# A minibinder against a NifU family Fe-S cluster assembly protein

## The starting design and its interface

The starting design was a three-helix minibinder of 63 residues, modelled against a SUF system NifU family Fe-S cluster assembly protein from Oenococcus. It lay along the target's N-terminal region and reached across to a neighboring patch. All structures and effects on binding described here came from computational prediction, not laboratory measurement.

Target sequence (possibly one domain of the protein): MTLAGLDQLYRQVILDAAVDPTYRGQLTNATDAQAAHNPSCGDVLEVQAQIRNDQIVAVSFQGSGCTISQASASLMAELVANQSINSVEKAIKQFKAMILGQEADLDQLGDAGVFSSISQFPTRVKCAALAWDALDELLKNQRS

Starting binder sequence: LEHAYKIYARALRKAKSRAGIRRLLQMILDQRDKARAAGDSREEREFTAMYDRLIIVGRELLA

Backbone model:
């Protein structure tokens, strides 16, 4: 499989995700929220979650930034909605490994696997990580 | 390849319209055609195989 053709197919998924409104907005009954920003590119993001019984019942995000940060947030929300916190923590570790070029189980990442080659573009890695860093921090604060 | 197939299969199921489904399938054919024009027969075969698997999903959704 060549990278050029596959990159074009993945780019379309990223573009579609960046404008997907499904998980964008505020939650009516959010129990937890976490903001994050990327000073290198000016991306700003807030993740909100409703967590009950060790499960993410609902999740949303709001913010502004590059296509990559918006797409990553949307794909993360789709993946983690209605999932246990344990499953979500594993997914965060796999995503962070993937974007750093380390070995990762792409089957656990759903459509977020479209970022599998992003480690080749170090300036974009932080864009892709922003929402996942926010969620990781949200979960750490929730457990404390 | 299997990873890309899975991503696009989900994208087809999420598409809200017949035109959206057809557009996604056409993008795969476009990459096959680009590989053919470049003389890259390996890439051409890989996108053809991906398309052949995904058209089954698309036909069921369009039925």
């Amino acid at each position: 499989m060549t990278l050029a053709g596959l990159d074009q197919l993945y780019r379309q998924v990223i573009l579609d995700a960046a404008v997907d409104p499904t998980y964008r907005g505020q939650l009516t009954n959010a129990t937890d929220a976490q903001a994050a920003h990327n000073p290198s590119c000016g991306d700003v993001l807030e993740v909100q979650a409703q967590i009950r019984n060790d499960q993410i019942v609902a999740v949303s995000f709001q913010g502004s930034g590059c296509t990559i940060s918006q797409a990553s947030a949307s794909l993360m929300a789709e993946l983690v909605a209605n999932q246990s916190i344990n499953s979500v923590e594993k997914a965060i570790k796999q995503f962070k490994a993937m974007i750093l070029g380390q070995e990762a189980d792409l089957d656990q990442l759903g459509d977020a696997g479209v970022f599998s080659s992003i480690s080749q573009f170090p300036t974009r890695v932080k864009c892709a990580a922003l929402a996942w860093d926010a969620l990781d921090e949200l979960l750490k604060n929730q457990r404390s | 390849l299997e990873h890309a197939y899975k991503i696009y299969a989900r994208a087809l199921r999420k598409a809200k319209s017949r035109a959206g489904i057809r557009r996604l399938l056409q993008m795969i054919l476009d990459q096959r055609d680009k590989a053919r024009a470049a003389g890259d027969s390996r890439e051409e075969r890989e996108f053809t195989a991906m398309y052949d698997r995904l058209i089954i999903v698309g036909r069921e959704l369009l039925a």

On binder helix 1, I7 sat among target Y10, V13, D111 and V114, and Y8 lay against target L9 and V13. The same helix formed salt bridges from K6 to target D107, from R10 to target D111, and from K14 to target E78 and D111. Helix 2 brought M27, I28 and Q31 against the target's stretch from G5 to Q12, while helix 3 met its N-terminus and L9 through E43, E46, F47 and M50.

A script chose the mutations, all in the binder. Each variant was built on the best design so far and compared with it.

## Binder helix 3 and the target's N-terminus

L1F+K6R+E46Q was far inferior to the starting design by the score. Binder L1 and E46 had both touched target M1, with E46 also hydrogen bonding to its backbone, and K6 had paired with target D107. Arginine could in principle have kept that pairing, but the variant could not be placed reliably on the target, so the cause stayed unknown.

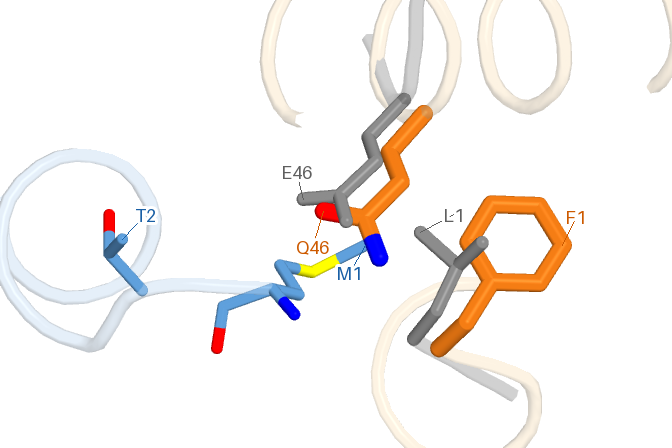
Binder mutations E46Q and L1F near target M1 and T2, with old side chains in gray, new ones in orange and target residues in blue. Throughout, dashed lines are the polar contacts of just the one model drawn; only those that persist from model to model count as bonds in the text.

For H3F+A37R+F47R, the predicted effect was negative. Binder H3 had rested on target L106, F47 had covered target M1, G5 and L9, and A37 on helix 2 had made no consistent contact. A charge in place of the ring at position 47 may have suited those nonpolar surroundings poorly, but no dependable binding mode emerged to test the idea.

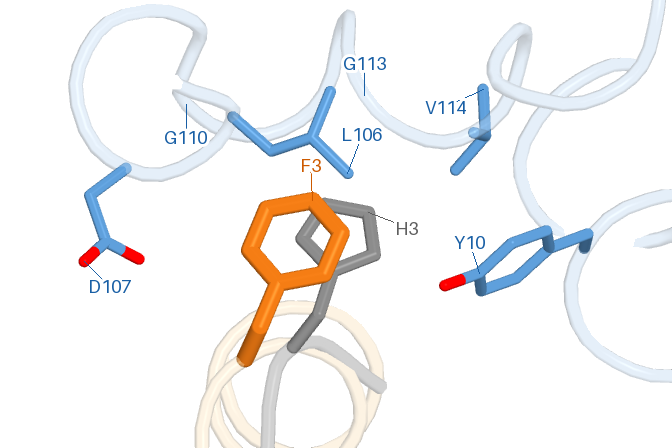
Binder H3F with target Y10, L106, D107, G110, G113 and V114.

A4L+I28V+F47W scored as inferior. It enlarged the binder side chain facing target Y10, shortened I28 where it met target L9, and put a bigger ring beside the target's N-terminus. All three positions stayed hydrophobic, which suggested that shape mattered as well as polarity, although the modelled complex was too uncertain to show a specific misfit.

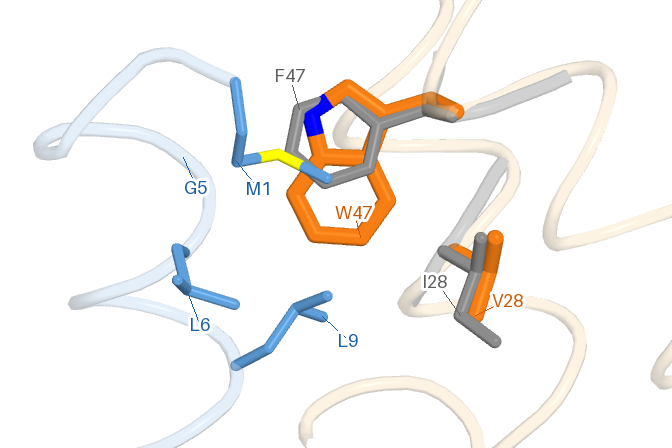
Binder F47W and I28V near target M1, G5, L6 and L9, with the variant laid onto the earlier design's pose.

A19R+L24F+F47Y had a positive predicted effect and became the best design so far. On binder helix 2, F24 reached target Q12, whereas leucine had found no steady partner. Binder Y47 kept the contacts with target G5 and L9, exchanged M1 for L3, and added a hydrogen bond to the G5 backbone. Position 19 stayed out of the interface, while binder I7 and K14 lost their packing against target D111 and E78, respectively. The longer reach at position 24 and the new polar contact at 47 were both plausible contributors.

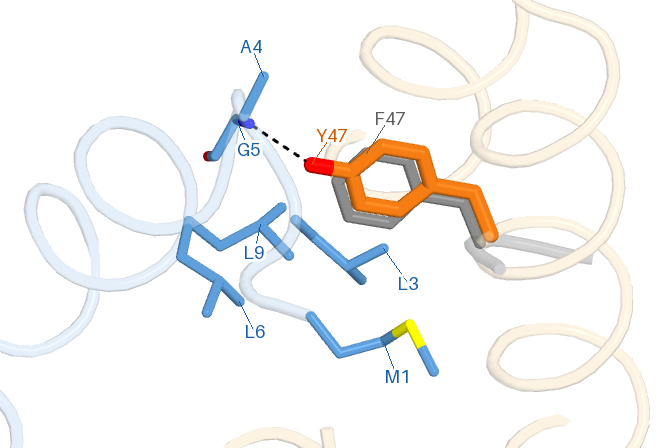
Binder F47Y with target M1, L3, A4, G5, L6 and L9.

## Binder helix 1 and its neighbors

The predicted effect of H3P+A4P+Q31E was strongly negative. Binder H3 and A4 had lain against target L106 and Y10, and Q31 on helix 2 against target G5, Q8 and L9. Consecutive prolines could have distorted the start of helix 1, and glutamate brought a charge close to a leucine. With no trustworthy pose, neither explanation could be confirmed.

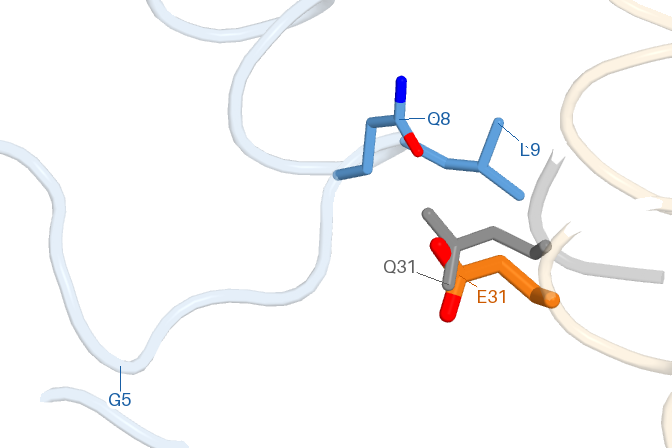
Binder Q31E beside target G5, Q8 and L9.

R10T+R42W+E43Y also came out far inferior by the score, and its position on the target was unresolved. Threonine was too short and uncharged to reproduce the salt bridge from binder R10 to target D111. On helix 3, tyrosine replaced E43, which had touched target L3 and hydrogen bonded to the backbone of target A4; R42 had had no regular partner. The loss of either polar anchor might have mattered.

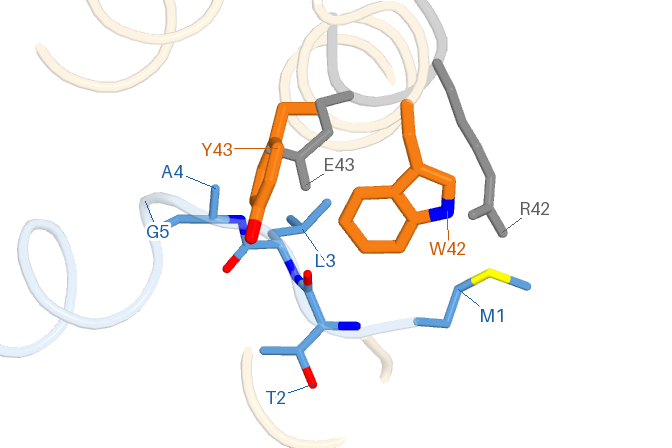
Binder E43Y and R42W near target M1, T2, L3, A4 and G5, with the variant superimposed on the earlier design's pose.

H3F on its own was inferior by the score. The phenylalanine kept histidine's contact with target L106 and extended to target Y10 and G113. However, binder K6 lost its salt bridge to target D107, and R10 no longer touched target G110. The extra nonpolar packing apparently did not make up for the loss of polar character and neighboring contacts.

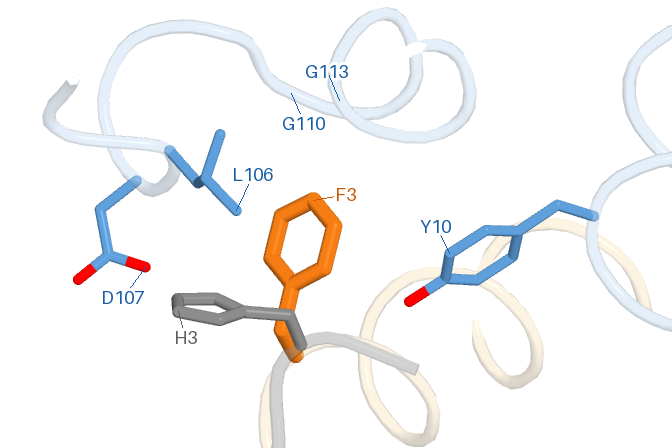
Binder H3F among target Y10, L106, D107, G110 and G113.

With I7N+E46F+Y47Q, the predicted effect was large and negative. Binder I7 had been nestled among target Y10, V13, G113 and V114, a mostly nonpolar site likely to be a poor home for asparagine. The variant also replaced binder E46, next to target L3, and removed the ring of Y47. No convincing pose was found, and the mutations could not be judged separately.

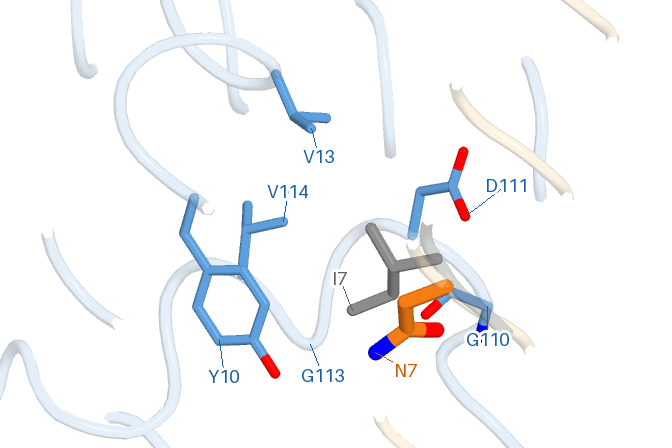
Binder I7N among target Y10, V13, G110, D111, G113 and V114, with the variant overlaid on the earlier design's pose.

H3Y+A4P+Y8L was superior by the score and was carried forward. Binder Y3 lay against target L106 and G113 and hydrogen bonded to the backbone of target G110 and G113, which phenylalanine's side chain could not have done. Binder P4 touched target L6 instead of Y10; proline is often accommodated in a helix's first turn. Binder L8 stayed on target L9 but gave up tyrosine's backbone hydrogen bond there and its contact with target V13.

Elsewhere, binder F24 picked up target V13, I28 gained contact with target L9 as M50 lost it, and Y47 bonded to the backbone of target A4. The improvement could only be credited to the combination.

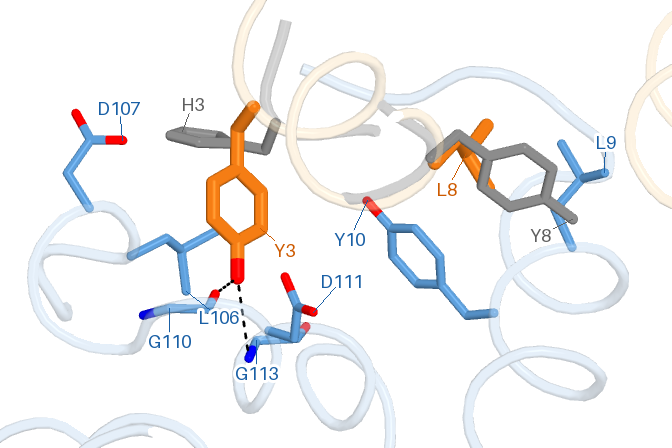
Binder H3Y and Y8L with target L9, Y10, L106, D107, G110, D111 and G113.

## Polar contacts across the interface

Q31R had a negative predicted effect. On binder helix 2, arginine preserved glutamine's hydrogen bond to target Q8 and its contact with target G5, but no longer packed against target L9. The shorter, neutral glutamine seemed better able to serve both polar and nonpolar neighbors.

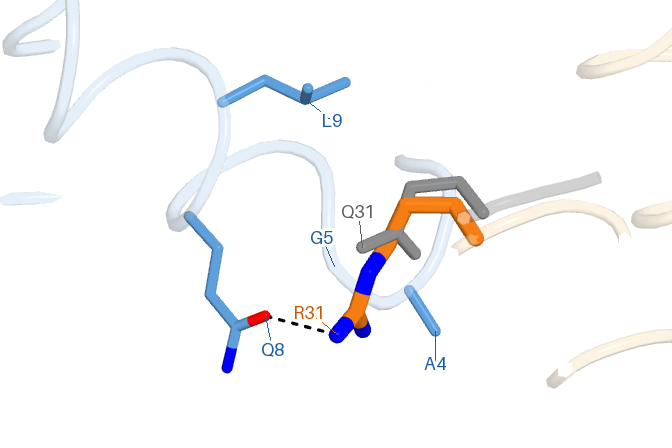
Binder Q31R with target A4, G5, Q8 and L9.

By the score, L8A+R10K+K34N fell far below the best design so far. Alanine removed most of the binder side chain that had met target L9. Lysine kept the charge facing target D111 but lacked arginine's broad hydrogen-bonding group, and binder K34 had only grazed target Q8. The first two changes looked more consequential, though the prediction offered no reliable arrangement in which to check this.

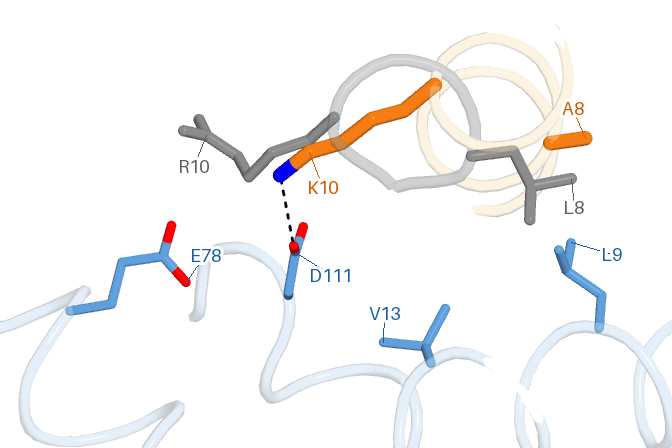
Binder R10K and L8A near target L9, V13, E78 and D111.

A15K proved superior by the score and was retained. In the loop after binder helix 1, alanine had made no lasting contact, whereas lysine formed a salt bridge with target D16. Binder L1, K6 and R23 lost their respective contacts with target M1, D107 and Q12. Since this was the only mutation, the new charge pair was the likeliest source of the gain.

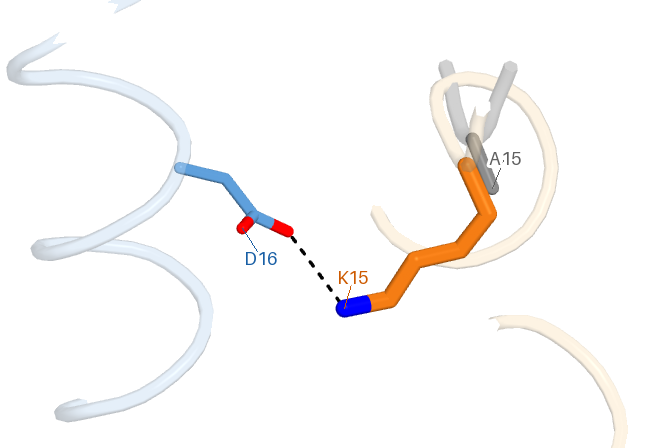
Binder A15K beside target D16.

For Y3Q+Y47K, the predicted effect was positive, making it the best design so far. Binder Q3 kept only the contact with target L106, losing tyrosine's packing and hydrogen bonds at target G110 and G113. Binder K47 still bonded to the backbone of target A4, but dropped the bond to L6 and the packing on L3 and A4. Meanwhile, binder F24 and Q31 gained contact with target L9, I7 traded target V13 for G113, and E43 let go of target A4. Removing the rings may have let the helices settle differently, but the contacts did not clearly explain the gain.

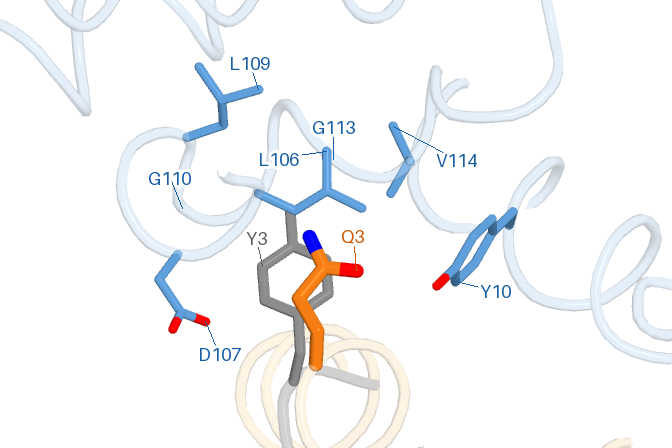
Binder Y3Q with target Y10, L106, D107, L109, G110, G113 and V114.

K14E was far inferior by the score. Near the end of binder helix 1, lysine had bridged target E78 and D111; glutamate held no stable contact. The whole binder shifted, with M27 leaving target L9 and Q31 losing its hydrogen bond to target Q8. Repulsion from the acidic pair, together with the lost salt bridges, probably accounted for the displacement.

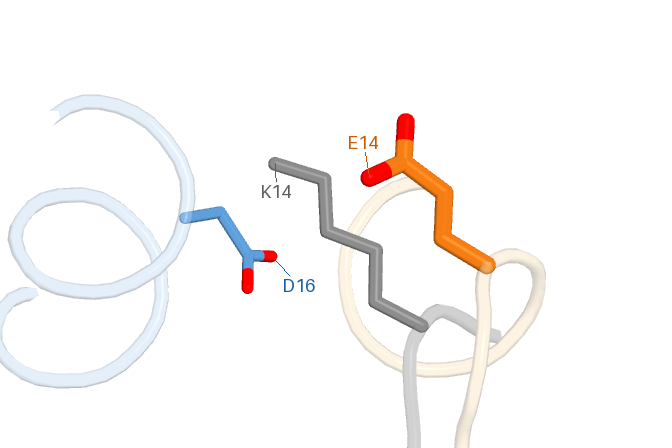
Binder K14E with target D16, showing the old binder laid onto the new pose.

## Packing around target L6 and L9

P4L had a strongly negative predicted effect. Leucine kept proline's contact with target L6 and added target Y10, while binder L8 lost its own contact with Y10. The larger side chain may have crowded out its neighbor, or proline may have shaped the start of helix 1 more suitably. The modest contact changes did not account for the size of the drop.

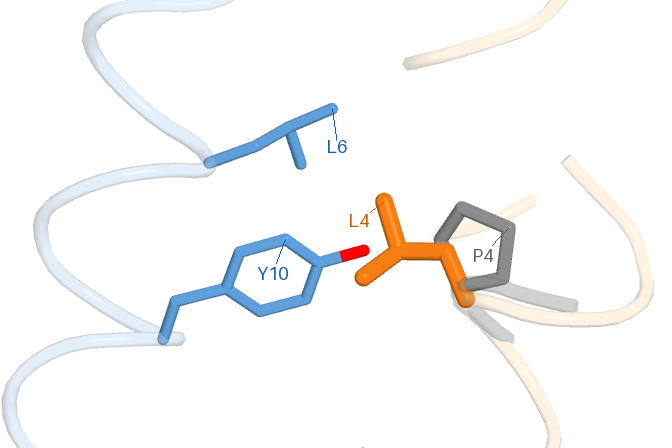
Binder P4L with target L6 and Y10.

K14R+K15R+F24S scored as far inferior. Both binder arginines maintained the existing salt bridges, R14 with target E78 and D111 and R15 with target D16. Binder S24, however, lost phenylalanine's packing against target L9 and Q12. That pointed to the missing ring as the main cost, although a penalty from the arginines could not be excluded.

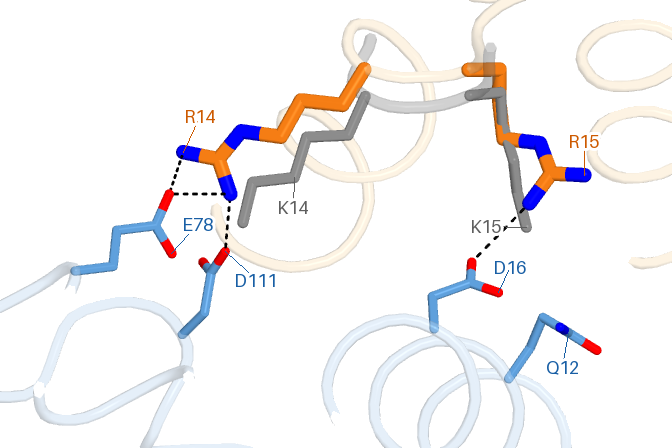
Binder K14R and K15R with target Q12, D16, E78 and D111.

The predicted effect of E43T+K47N+Y51T, all on binder helix 3, was negative. T43 no longer reached target T2, N47 merely brushed target L3 instead of bonding to the backbone of target A4, and T51 lost tyrosine's contact with target L9. Binder F24 also came away from L9. The shorter side chains appeared unable to span the gap to the target.

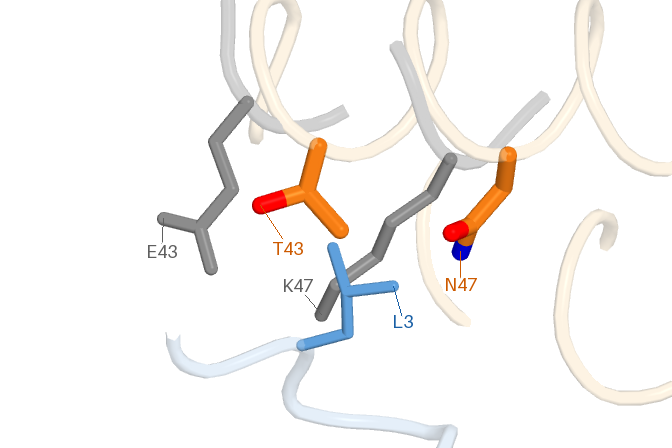
Binder E43T and K47N near target L3, with the old binder superimposed on the new pose.

## The resulting interface

The best design overall was the one produced by Y3Q+Y47K, which differed from the start by H3Q+A4P+Y8L+A15K+A19R+L24F+F47K. It was far superior to the starting design by the score, and its interface was predicted with confidence.

Final binder sequence: LEQPYKILARALRKKKSRRGIRRFLQMILDQRDKARAAGDSREEREKTAMYDRLIIVGRELLA

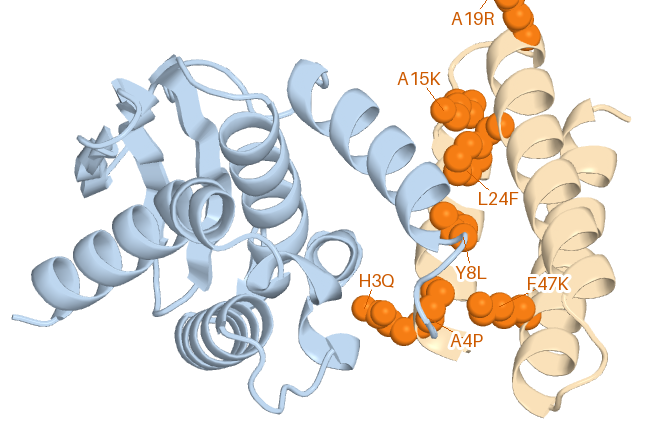
The whole final complex, with the target in pale blue, the binder in pale orange and side chains that differ from the start as orange spheres.

## What this target wants from a binder

The predictions favored a hydrophobic center with charge pairs beside it. Binder L8, F24, M27, I28, Q31 and Y51 gathered around target L9, while I7 fitted against target Y10, G113 and V114. Variants that put small side chains at these positions fared worse, though always alongside other mutations. Single mutations supported proline over leucine at binder position 4, next to target L6, and glutamine over arginine at 31, where it also bonded to target Q8.

The acidic target residues D16, E78 and D111 favored positive partners. The clearest evidence was for binder K14 and K15, with R10 supplying a further salt bridge to D111. At the edges, the favored designs had a side chain capable of hydrogen bonding at binder position 3, beside target L106, and tyrosine or lysine at 47, reaching the target's N-terminal backbone. Neither position needed an aromatic ring.

The predictions argued against a negative charge at binder position 14, leucine at 4, phenylalanine at 3, arginine at 31, and shortening the side chains that covered target L9 or reached its N-terminus from helix 3.